The target was a DUF370 domain-containing protein from Clostridium.

Target sequence: MSKFLNIGSDNYISVNKVVVITQPSSAPIKRIIQKTKGNELIDCTKGRKMLSVIFTKDNKVILSPVNKQTLNKRLECLKNKL

Starting nanobody, numbered sequentially along the chain: QVQLVETGGGLVQAGGSLRLSCAASGNTSNIDIMGWFRQAPGKQRELVAAIDRDGSTDYADSVKGRFTISRDNTKGSVYLQMNSLKPEDTAVYYCAAFQISRGRPATFYWGRGTQVTVSS

Predicted starting complex, target first:
């Protein structure tokens, strides 16, 4: 069964699509966000502060209002519940 | 169509040093950002260091002052000098490249990884 990660604002992403979760605080990561085309950039912040950036296997860049540490803990819990 | 190959991993005592290298081949034009990520057993992959074409860098807090990323834009290579290694640095280290071109979707490329093991 596919498992889904809660990334805030009632948004979920399939766990198996997540490659890495990072934060938008550095110039290289900000450059990635700015240069990602509109249909490849998925903004799930719903006006809240952007606290994490998710890179996926299908080359999407997802913006989340949930911080990196929280998302990683959620992901670990989902993978460990086999 | 970019292939990334990491070298330089291995077993080292705590306090030691390693230098990782990553060579890019294939269609390497417009690789804007290169970096190193790592994944320890049972953990998620995390950013270690990134460097863009202009030389701007980012480091994980846990490695600042100990690790240095550098880049050879001519060769399409990226390097990670790892000093003062700790057992918690034990992980598979992955090279990554983010290819960004005007008018094209961004594409992430990942290497197969190289194991770094730091014994206490």
């Amino acid at each position: 069964m596919s498992k889904f990660l809660n990334i805030g604002s009632d948004n979920y992403i399939s766990v198996n699509k997540v490659v890495v979760i990072t934060q938008p605080s550095s110039a290289p990561i900000k450059r990635i966000i700015q240069k990602t085309k509109g249909n490849e950039l998925i903004d799930c912040t719903k006006g809240r502060k952007m606290l994490s950036v998710i890179f996926t296997k299908d080359n999407k860049v997802i913006l989340s209002p949930v911080n990196k540490q929280t998302l990683n803990k959620r992901l670990e819990c989902l993978k460990n519940k086999l | 169509q970019v292939q990334l190959v990491e070298t330089g991993g291995g077993l080292v005592q705590a306090g030691g040093s390693l230098r990782l290298s990553c060579a890019a081949s294939g269609n390497t034009s417009n690789i804007d950002i290169m970096g190193w990520f790592r994944q320890a057993p049972g953990k998620q992959r995390e950013l270690v260091a990134a460097i863009d074409r202009d030389g701007s860098t980012d480091y994980a807090d846990s490695v600042k002052g100990r690790f240095t990323i550098s880049r050879d834009n001519t060769k399409g290579s990226v390097y990670l000098q790892m000093n003062s290694l700790k057992p918690e640095d034990t992980a598979v280290y992955y090279c990554a490249a983010f290819q960004i071109s005007r008018g094209r979707p961004a594409t992430f490329y990942w290497g197969r990884g190289t194991q770094v093991t730091v014994s206490s």

All structures and binding changes here were computed, not measured, and reflect how a prediction model judged each variant's interface.

The first candidate changed phenylalanine 108 to serine in the binder's CDR3, and the modelled interface deteriorated. The phenylalanine had rested against target Phe55 and Val61, while its backbone hydrogen-bonded to target Asn59. With serine, the binder could not be placed reliably. A small polar side chain probably left that hydrophobic patch uncovered, so the starting design remained the incumbent.

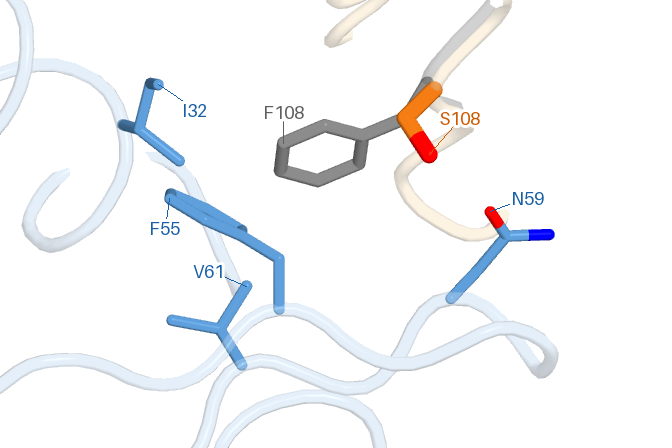
Phenylalanine 108 to serine near target Phe55, Asn59 and Val61, with the old side chain gray, the new one orange and target residues blue. Each close-up shows one of several predicted models, with close polar atoms joined by dashes; the description keeps to bonds found in a majority of the models.

Changing aspartate 54 to glutamate in CDR2 left predicted affinity about the same. Both acids formed a salt bridge with target Arg31, whose long, flexible side chain could presumably meet a carboxylate at either reach. The incumbent stayed.

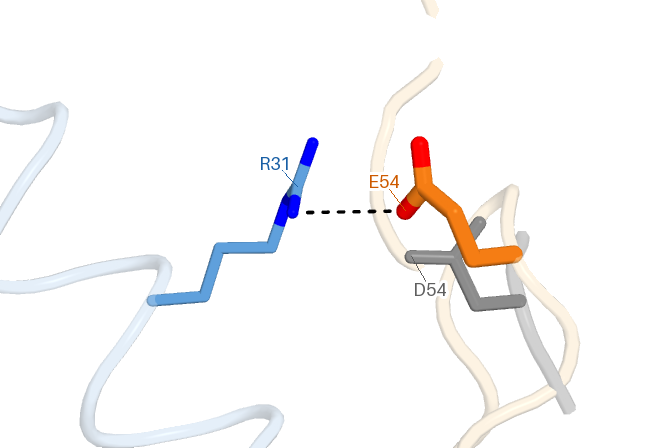
Aspartate 54 to glutamate beside target Arg31.

The next candidate combined aspartate 32 to glutamate in CDR1 with arginine 53 to isoleucine and serine 56 to asparagine in CDR2. The modelled interface improved, and this became the incumbent. Binder Glu32 kept the aspartate's salt bridge to target Arg31 but lost the one to Lys35. Ile53 grazed target Arg31, where the arginine had made no lasting contact, and Asn56 settled against target Ala27, which the serine had only brushed. Removing a positive charge near the target's Arg31 may have helped, but no edit could be credited individually.

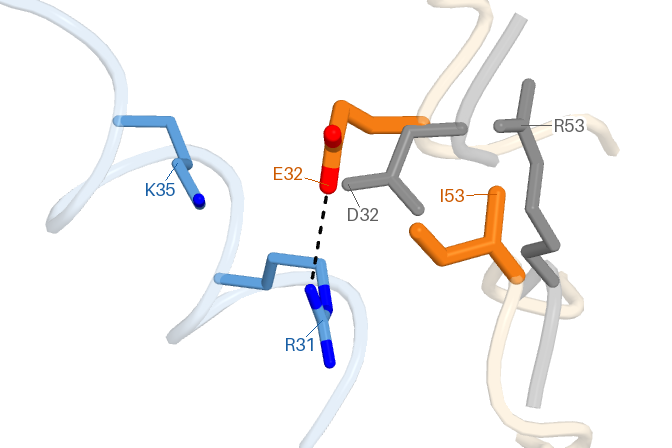
Aspartate 32 to glutamate and arginine 53 to isoleucine, with target Arg31 and Lys35.

The CDR3 edit of phenylalanine 98 to histidine was expected to reduce affinity, and it was dropped. The phenylalanine had lain against Ile32 on a target helix, whereas the histidine variant gave no dependable arrangement of the complex. Histidine is also flat and aromatic, but it is smaller and more polar, which likely made it a poorer partner for an isoleucine.

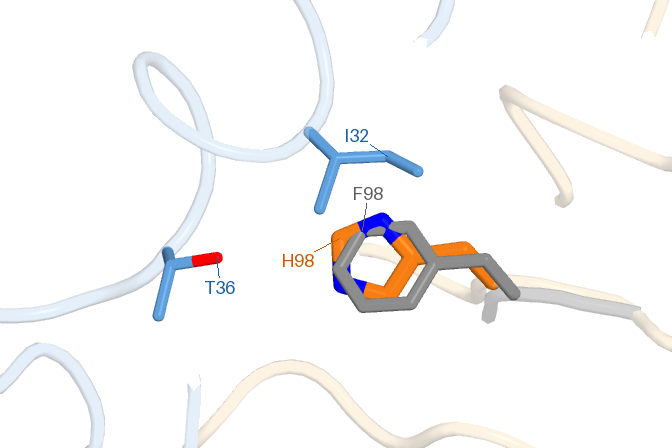
Phenylalanine 98 to histidine near target Ile32 and Thr36.

With phenylalanine 98 to tyrosine, alanine 106 to leucine and threonine 107 to leucine, all in CDR3, the modelled interface deteriorated sharply. In the incumbent, which was retained, Phe98 met target Ile32, Ala106 skimmed target Thr36 and Asn59, and Thr107 skimmed that same asparagine. The variant's position on the target was uncertain. Every edit added bulk, so crowding was plausible, though its source could not be singled out.

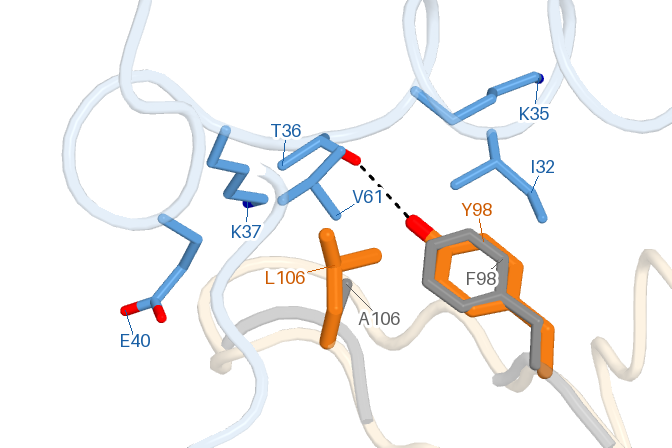
Phenylalanine 98 to tyrosine and alanine 106 to leucine, with target residues including Ile32, Lys35 and Thr36.

Threonine 57 to arginine in CDR2 made no real difference to the modelled interface and was not adopted. Old and new residues alike made only glancing contact with target Pro28. That so large a change in size and charge mattered so little suggested a side chain pointing mostly toward solvent.

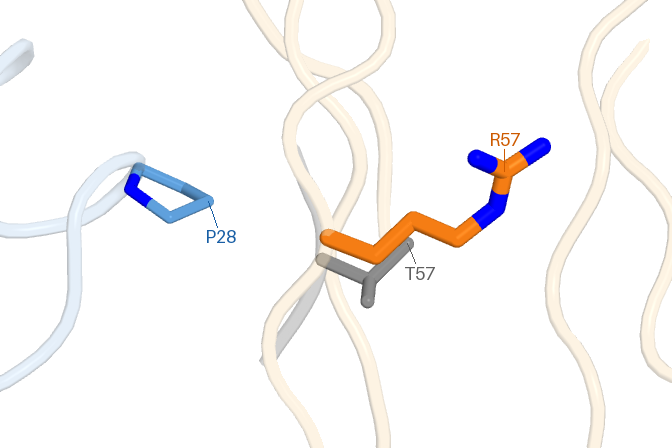
Threonine 57 to arginine near target Pro28.

A large loss of predicted affinity followed the edit of isoleucine 33 to arginine in CDR1. The isoleucine had nestled among Pro28, Arg31 and Ile32 of the target helix, and with arginine the model found no convincing way to dock the binder. A long, positive side chain probably suited neither this snug, largely nonpolar spot nor the neighbouring charge of target Arg31. The incumbent stood.

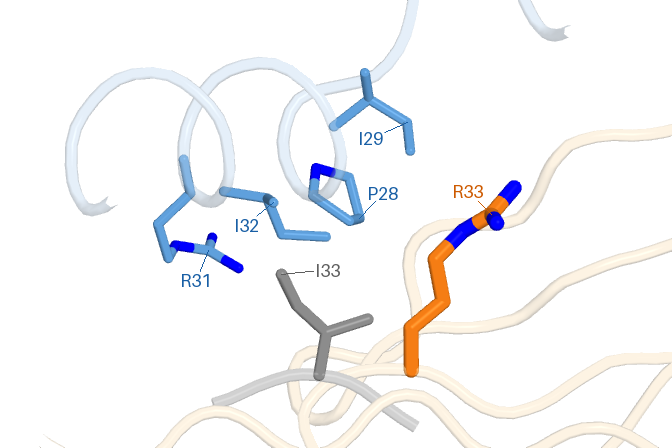
Isoleucine 33 to arginine among target Pro28, Ile29, Arg31 and Ile32.

Another candidate carried isoleucine 33 to asparagine, isoleucine 53 to leucine and threonine 57 to methionine. It was expected to reduce affinity greatly and was set aside. No trustworthy complex emerged to show new contacts. Binder Ile53 and Thr57 had only brushed target Arg31 and Pro28, respectively, whereas Ile33 had been seated against the helix. A polar amide in that seat was therefore the likeliest problem, although the edits were not separated.

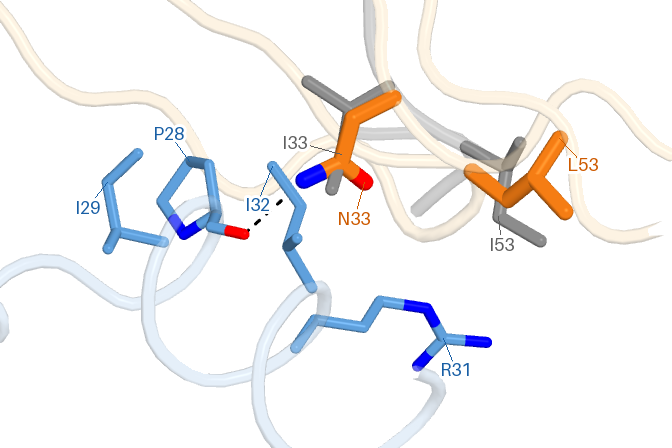
Isoleucine 33 to asparagine and isoleucine 53 to leucine, with target Pro28, Arg31 and Ile32.

When the edit was alanine 50 to isoleucine in CDR2, the modelled interface improved, giving a new incumbent. Both side chains touched target Pro28, but isoleucine offered more hydrocarbon surface and probably filled space that a methyl group had left open. The surroundings also shifted, as binder Asn56 gained contact with that proline and binder Asp58 lost it.

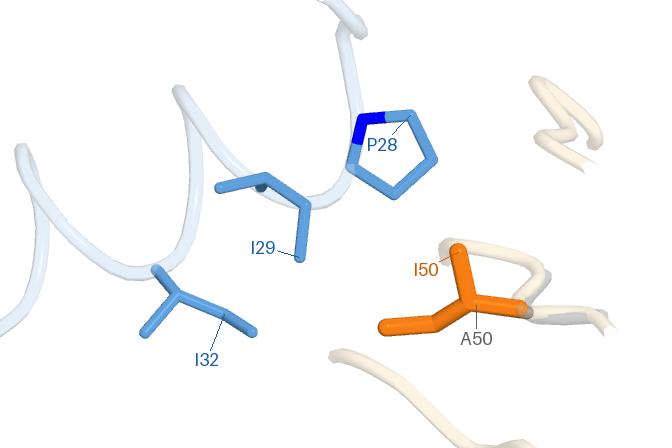
Alanine 50 to isoleucine beside target Pro28, Ile29 and Ile32.

Together, aspartate 58 to asparagine, phenylalanine 98 to tyrosine and phenylalanine 108 to leucine were expected to reduce affinity substantially, and none was kept. Asp58, in CDR2, had hydrogen-bonded to Ser26 in a target loop. Binder Phe98 had leaned on target Ile32 and Lys35, and Phe108 on target Ile32 and Phe55. The variant could not be positioned with confidence. Tyrosine 98 had now appeared in two poor candidates, raising the suspicion that its hydroxyl fitted badly, but other edits accompanied it each time.

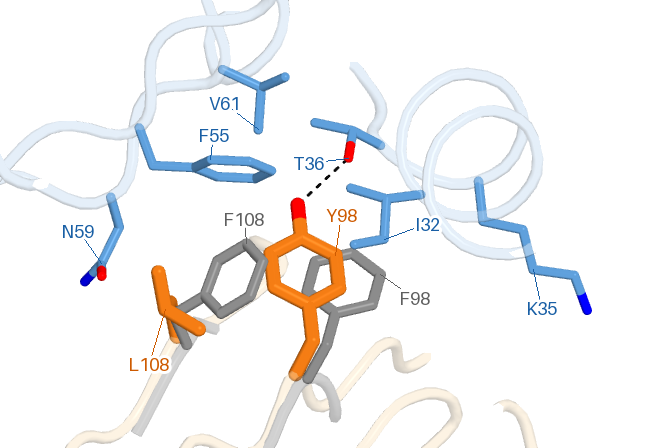
Phenylalanine 98 to tyrosine and phenylalanine 108 to leucine, with target Ile32, Lys35, Phe55 and Asn59.

Isoleucine 33 to valine was expected to enhance affinity greatly, and this candidate became the incumbent. Valine still met target Arg31 and Ile32 but no longer reached Pro28, and binder Asp58 lost its hydrogen bond to target Ser26. These losses did not explain the gain. Possibly a side chain one carbon shorter, still branched and nonpolar, fitted more comfortably now that the binder carried the larger Ile50.

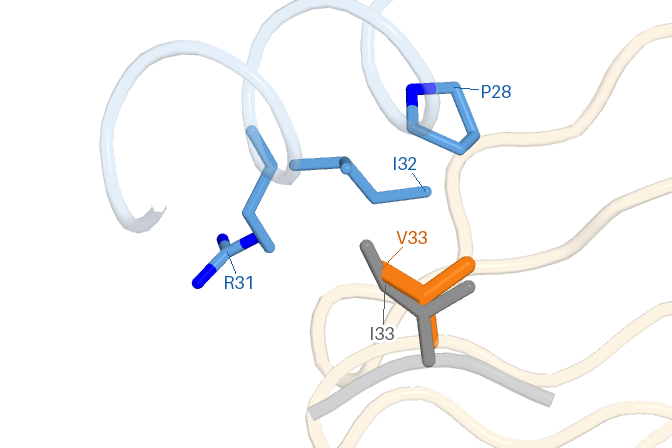
Isoleucine 33 to valine against target Pro28, Arg31 and Ile32.

The modelled interface deteriorated severely with valine 33 to threonine, isoleucine 50 to threonine and phenylalanine 108 to tyrosine, leaving the incumbent in place. Binder Val33 had contacted target Arg31 and Ile32, Ile50 had covered target Pro28 and Ile29, and Phe108 had met target Ile32 and Phe55. No reliable placement remained. Each edit put a hydroxyl into a largely nonpolar contact, and shielding hydroxyls from water without supplying hydrogen-bond partners is costly. This may have explained the result, though the share of each edit was unknown.

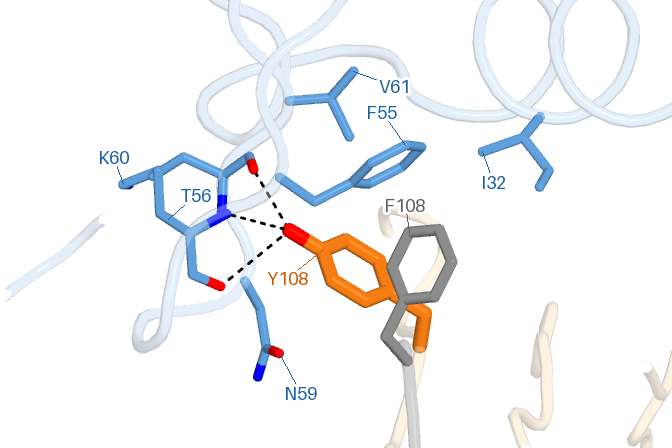
Phenylalanine 108 to tyrosine, with target residues including Ile32, Phe55, Asn59 and Val61.

For aspartate 52 to glutamine in CDR2, predicted affinity fell steeply, and the edit was discarded. The aspartate had sat against target Pro28 and Arg31 and formed a salt bridge with the arginine. With glutamine, the binding arrangement was unresolved. Losing the charge probably mattered, even with binder Glu32 and Asp54 still present, and the extra length may also have crowded the helix.

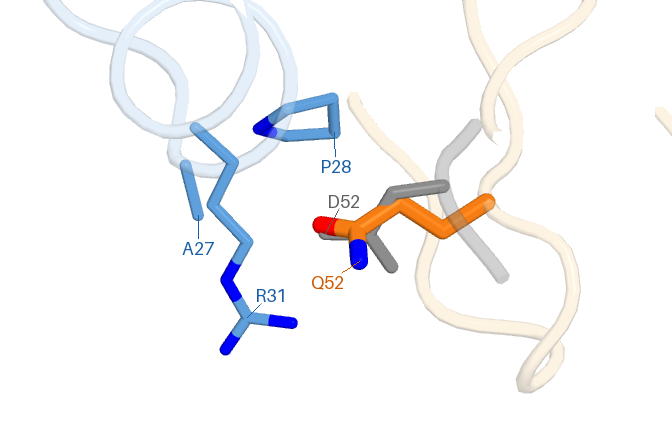
Aspartate 52 to glutamine near target Ala27, Pro28 and Arg31.

Pairing isoleucine 100 to alanine with phenylalanine 108 to leucine in CDR3 improved the modelled interface, and both edits passed into the incumbent. Ala100 maintained the contact with target Lys35. Leu108 gave up target Ile32 but kept Phe55 and the backbone hydrogen bond to Asn59. Elsewhere, binder Val33 reached target Pro28, framework Arg45 met target Val20, and binder Ile53 closed on target Arg31. A slimmer CDR3 may have let the whole binder sit closer. Neither edit was isolated, but Leu108 was evidently acceptable here despite its earlier appearance in a poor candidate.

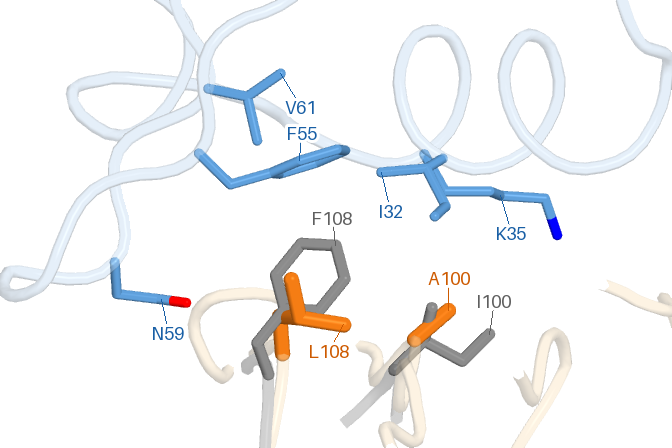
Phenylalanine 108 to leucine and isoleucine 100 to alanine, with target Ile32, Lys35, Phe55 and Asn59.

Predicted affinity held roughly steady with threonine 107 to histidine in CDR3, so the incumbent was unchanged. Threonine had hardly reached target Asn59, whereas histidine lay against it and formed a hydrogen bond. An exposed hydrogen bond often just replaces one to water, which may be why the added contact brought no clear benefit.

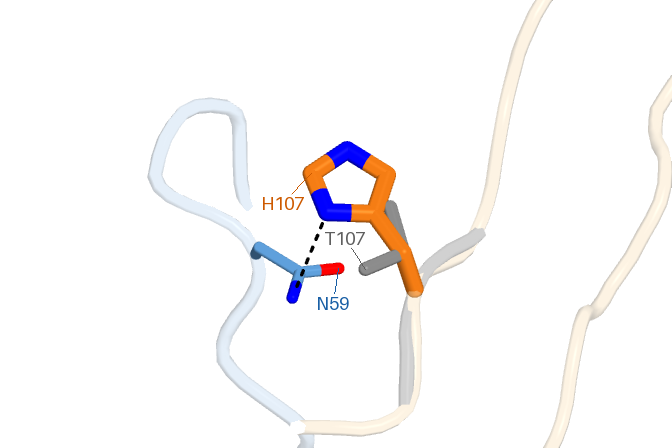
Threonine 107 to histidine beside target Asn59.

A candidate with isoleucine 51 to valine in CDR2 and phenylalanine 98 to leucine in CDR3 was expected to reduce affinity and went no further. Binder position 51 remained marginal to target Pro28, and Leu98 touched target Ile32 and Lys35 as phenylalanine had. Binder Ala106 gained contact with that lysine, while Val33 lost target Pro28. The smaller side chain at 98 may have altered the binder's seating, although an effect of Val51 could not be excluded.

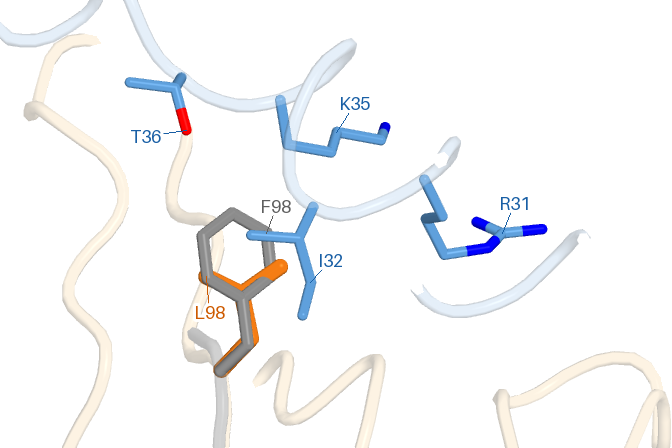
Phenylalanine 98 to leucine, with target Arg31, Ile32, Lys35 and Thr36.

With phenylalanine 98 to methionine alone, the modelled interface deteriorated, and the incumbent was kept. Methionine also preserved the contacts with target Ile32 and Lys35, and again binder Ala106 gained the lysine while Val33 lost target Pro28. Seeing the same shift without an edit at 51 pointed to position 98 as its source. Hydrophobicity alone seemed insufficient there, and the site apparently preferred phenylalanine's broad, rigid, nonpolar ring.

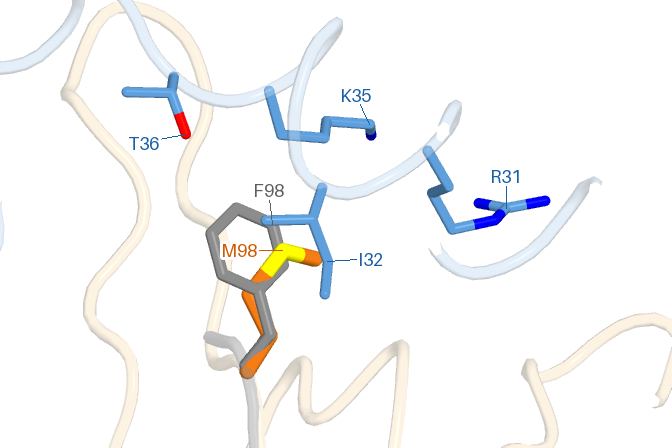
Phenylalanine 98 to methionine, with target Arg31, Ile32, Lys35 and Thr36.

Aspartate 54 to glutamate, tried on the current incumbent, left the modelled interface essentially unchanged. The salt bridge to target Arg31 persisted with either acid, suggesting that this position was still indifferent to the extra length. Aspartate was retained.

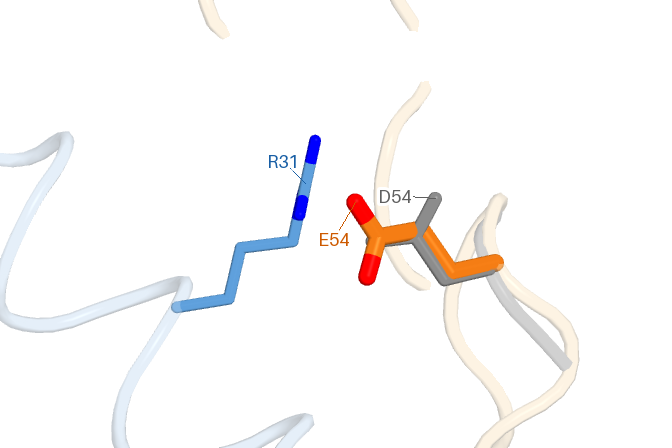
Aspartate 54 to glutamate next to target Arg31.

The best design overall was the incumbent that emerged from the paired edits at 100 and 108. It differed from the start in carrying Glu32, Val33, Ile50, Ile53, Asn56, Ala100 and Leu108. Its interface was confidently modelled, and it was expected to enhance affinity greatly over the starting nanobody.

Final sequence: QVQLVETGGGLVQAGGSLRLSCAASGNTSNIEVMGWFRQAPGKQRELVAIIDIDGNTDYADSVKGRFTISRDNTKGSVYLQMNSLKPEDTAVYYCAAFQASRGRPATLYWGRGTQVTVSS

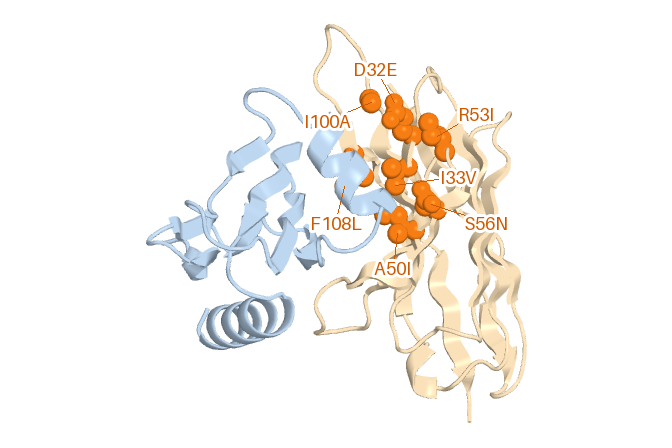
The final complex, with the target pale blue, the binder pale orange and side chains that differ from the start as orange spheres.

Taken together, the predictions favored closely fitted nonpolar side chains against the target helix bearing Pro28, Ile29 and Ile32. That meant valine at binder position 33, isoleucine at 50 and phenylalanine at 98, where no replacement did as well. They also favored acids around target Arg31: aspartate at binder position 52, either acid at 54, and glutamate at 32, which bridged to target Lys35 as well in the final model.

On the target's strands, the predictions favored a hydrophobic residue at binder position 108 against Phe55, with its backbone bonded to Asn59. Leucine there, paired with alanine at 100, did better than the bulkier originals. The binder's framework completed the interface, with Phe37, Arg45 and Trp110 over target Val19 and Val20 and Gln44 hydrogen-bonded to target Lys79, though these positions were never varied.

The changes to avoid, according to the predictions, were arginine at binder position 33, glutamine at 52, serine at 108 and loss of the phenylalanine at 98. Candidates that introduced polar groups at 33 or 50 also fared badly, albeit alongside other edits. Single edits at the peripheral positions 57 and 107 gained nothing, so the predictions favored refining the fit along the helix over adding contacts at the rim.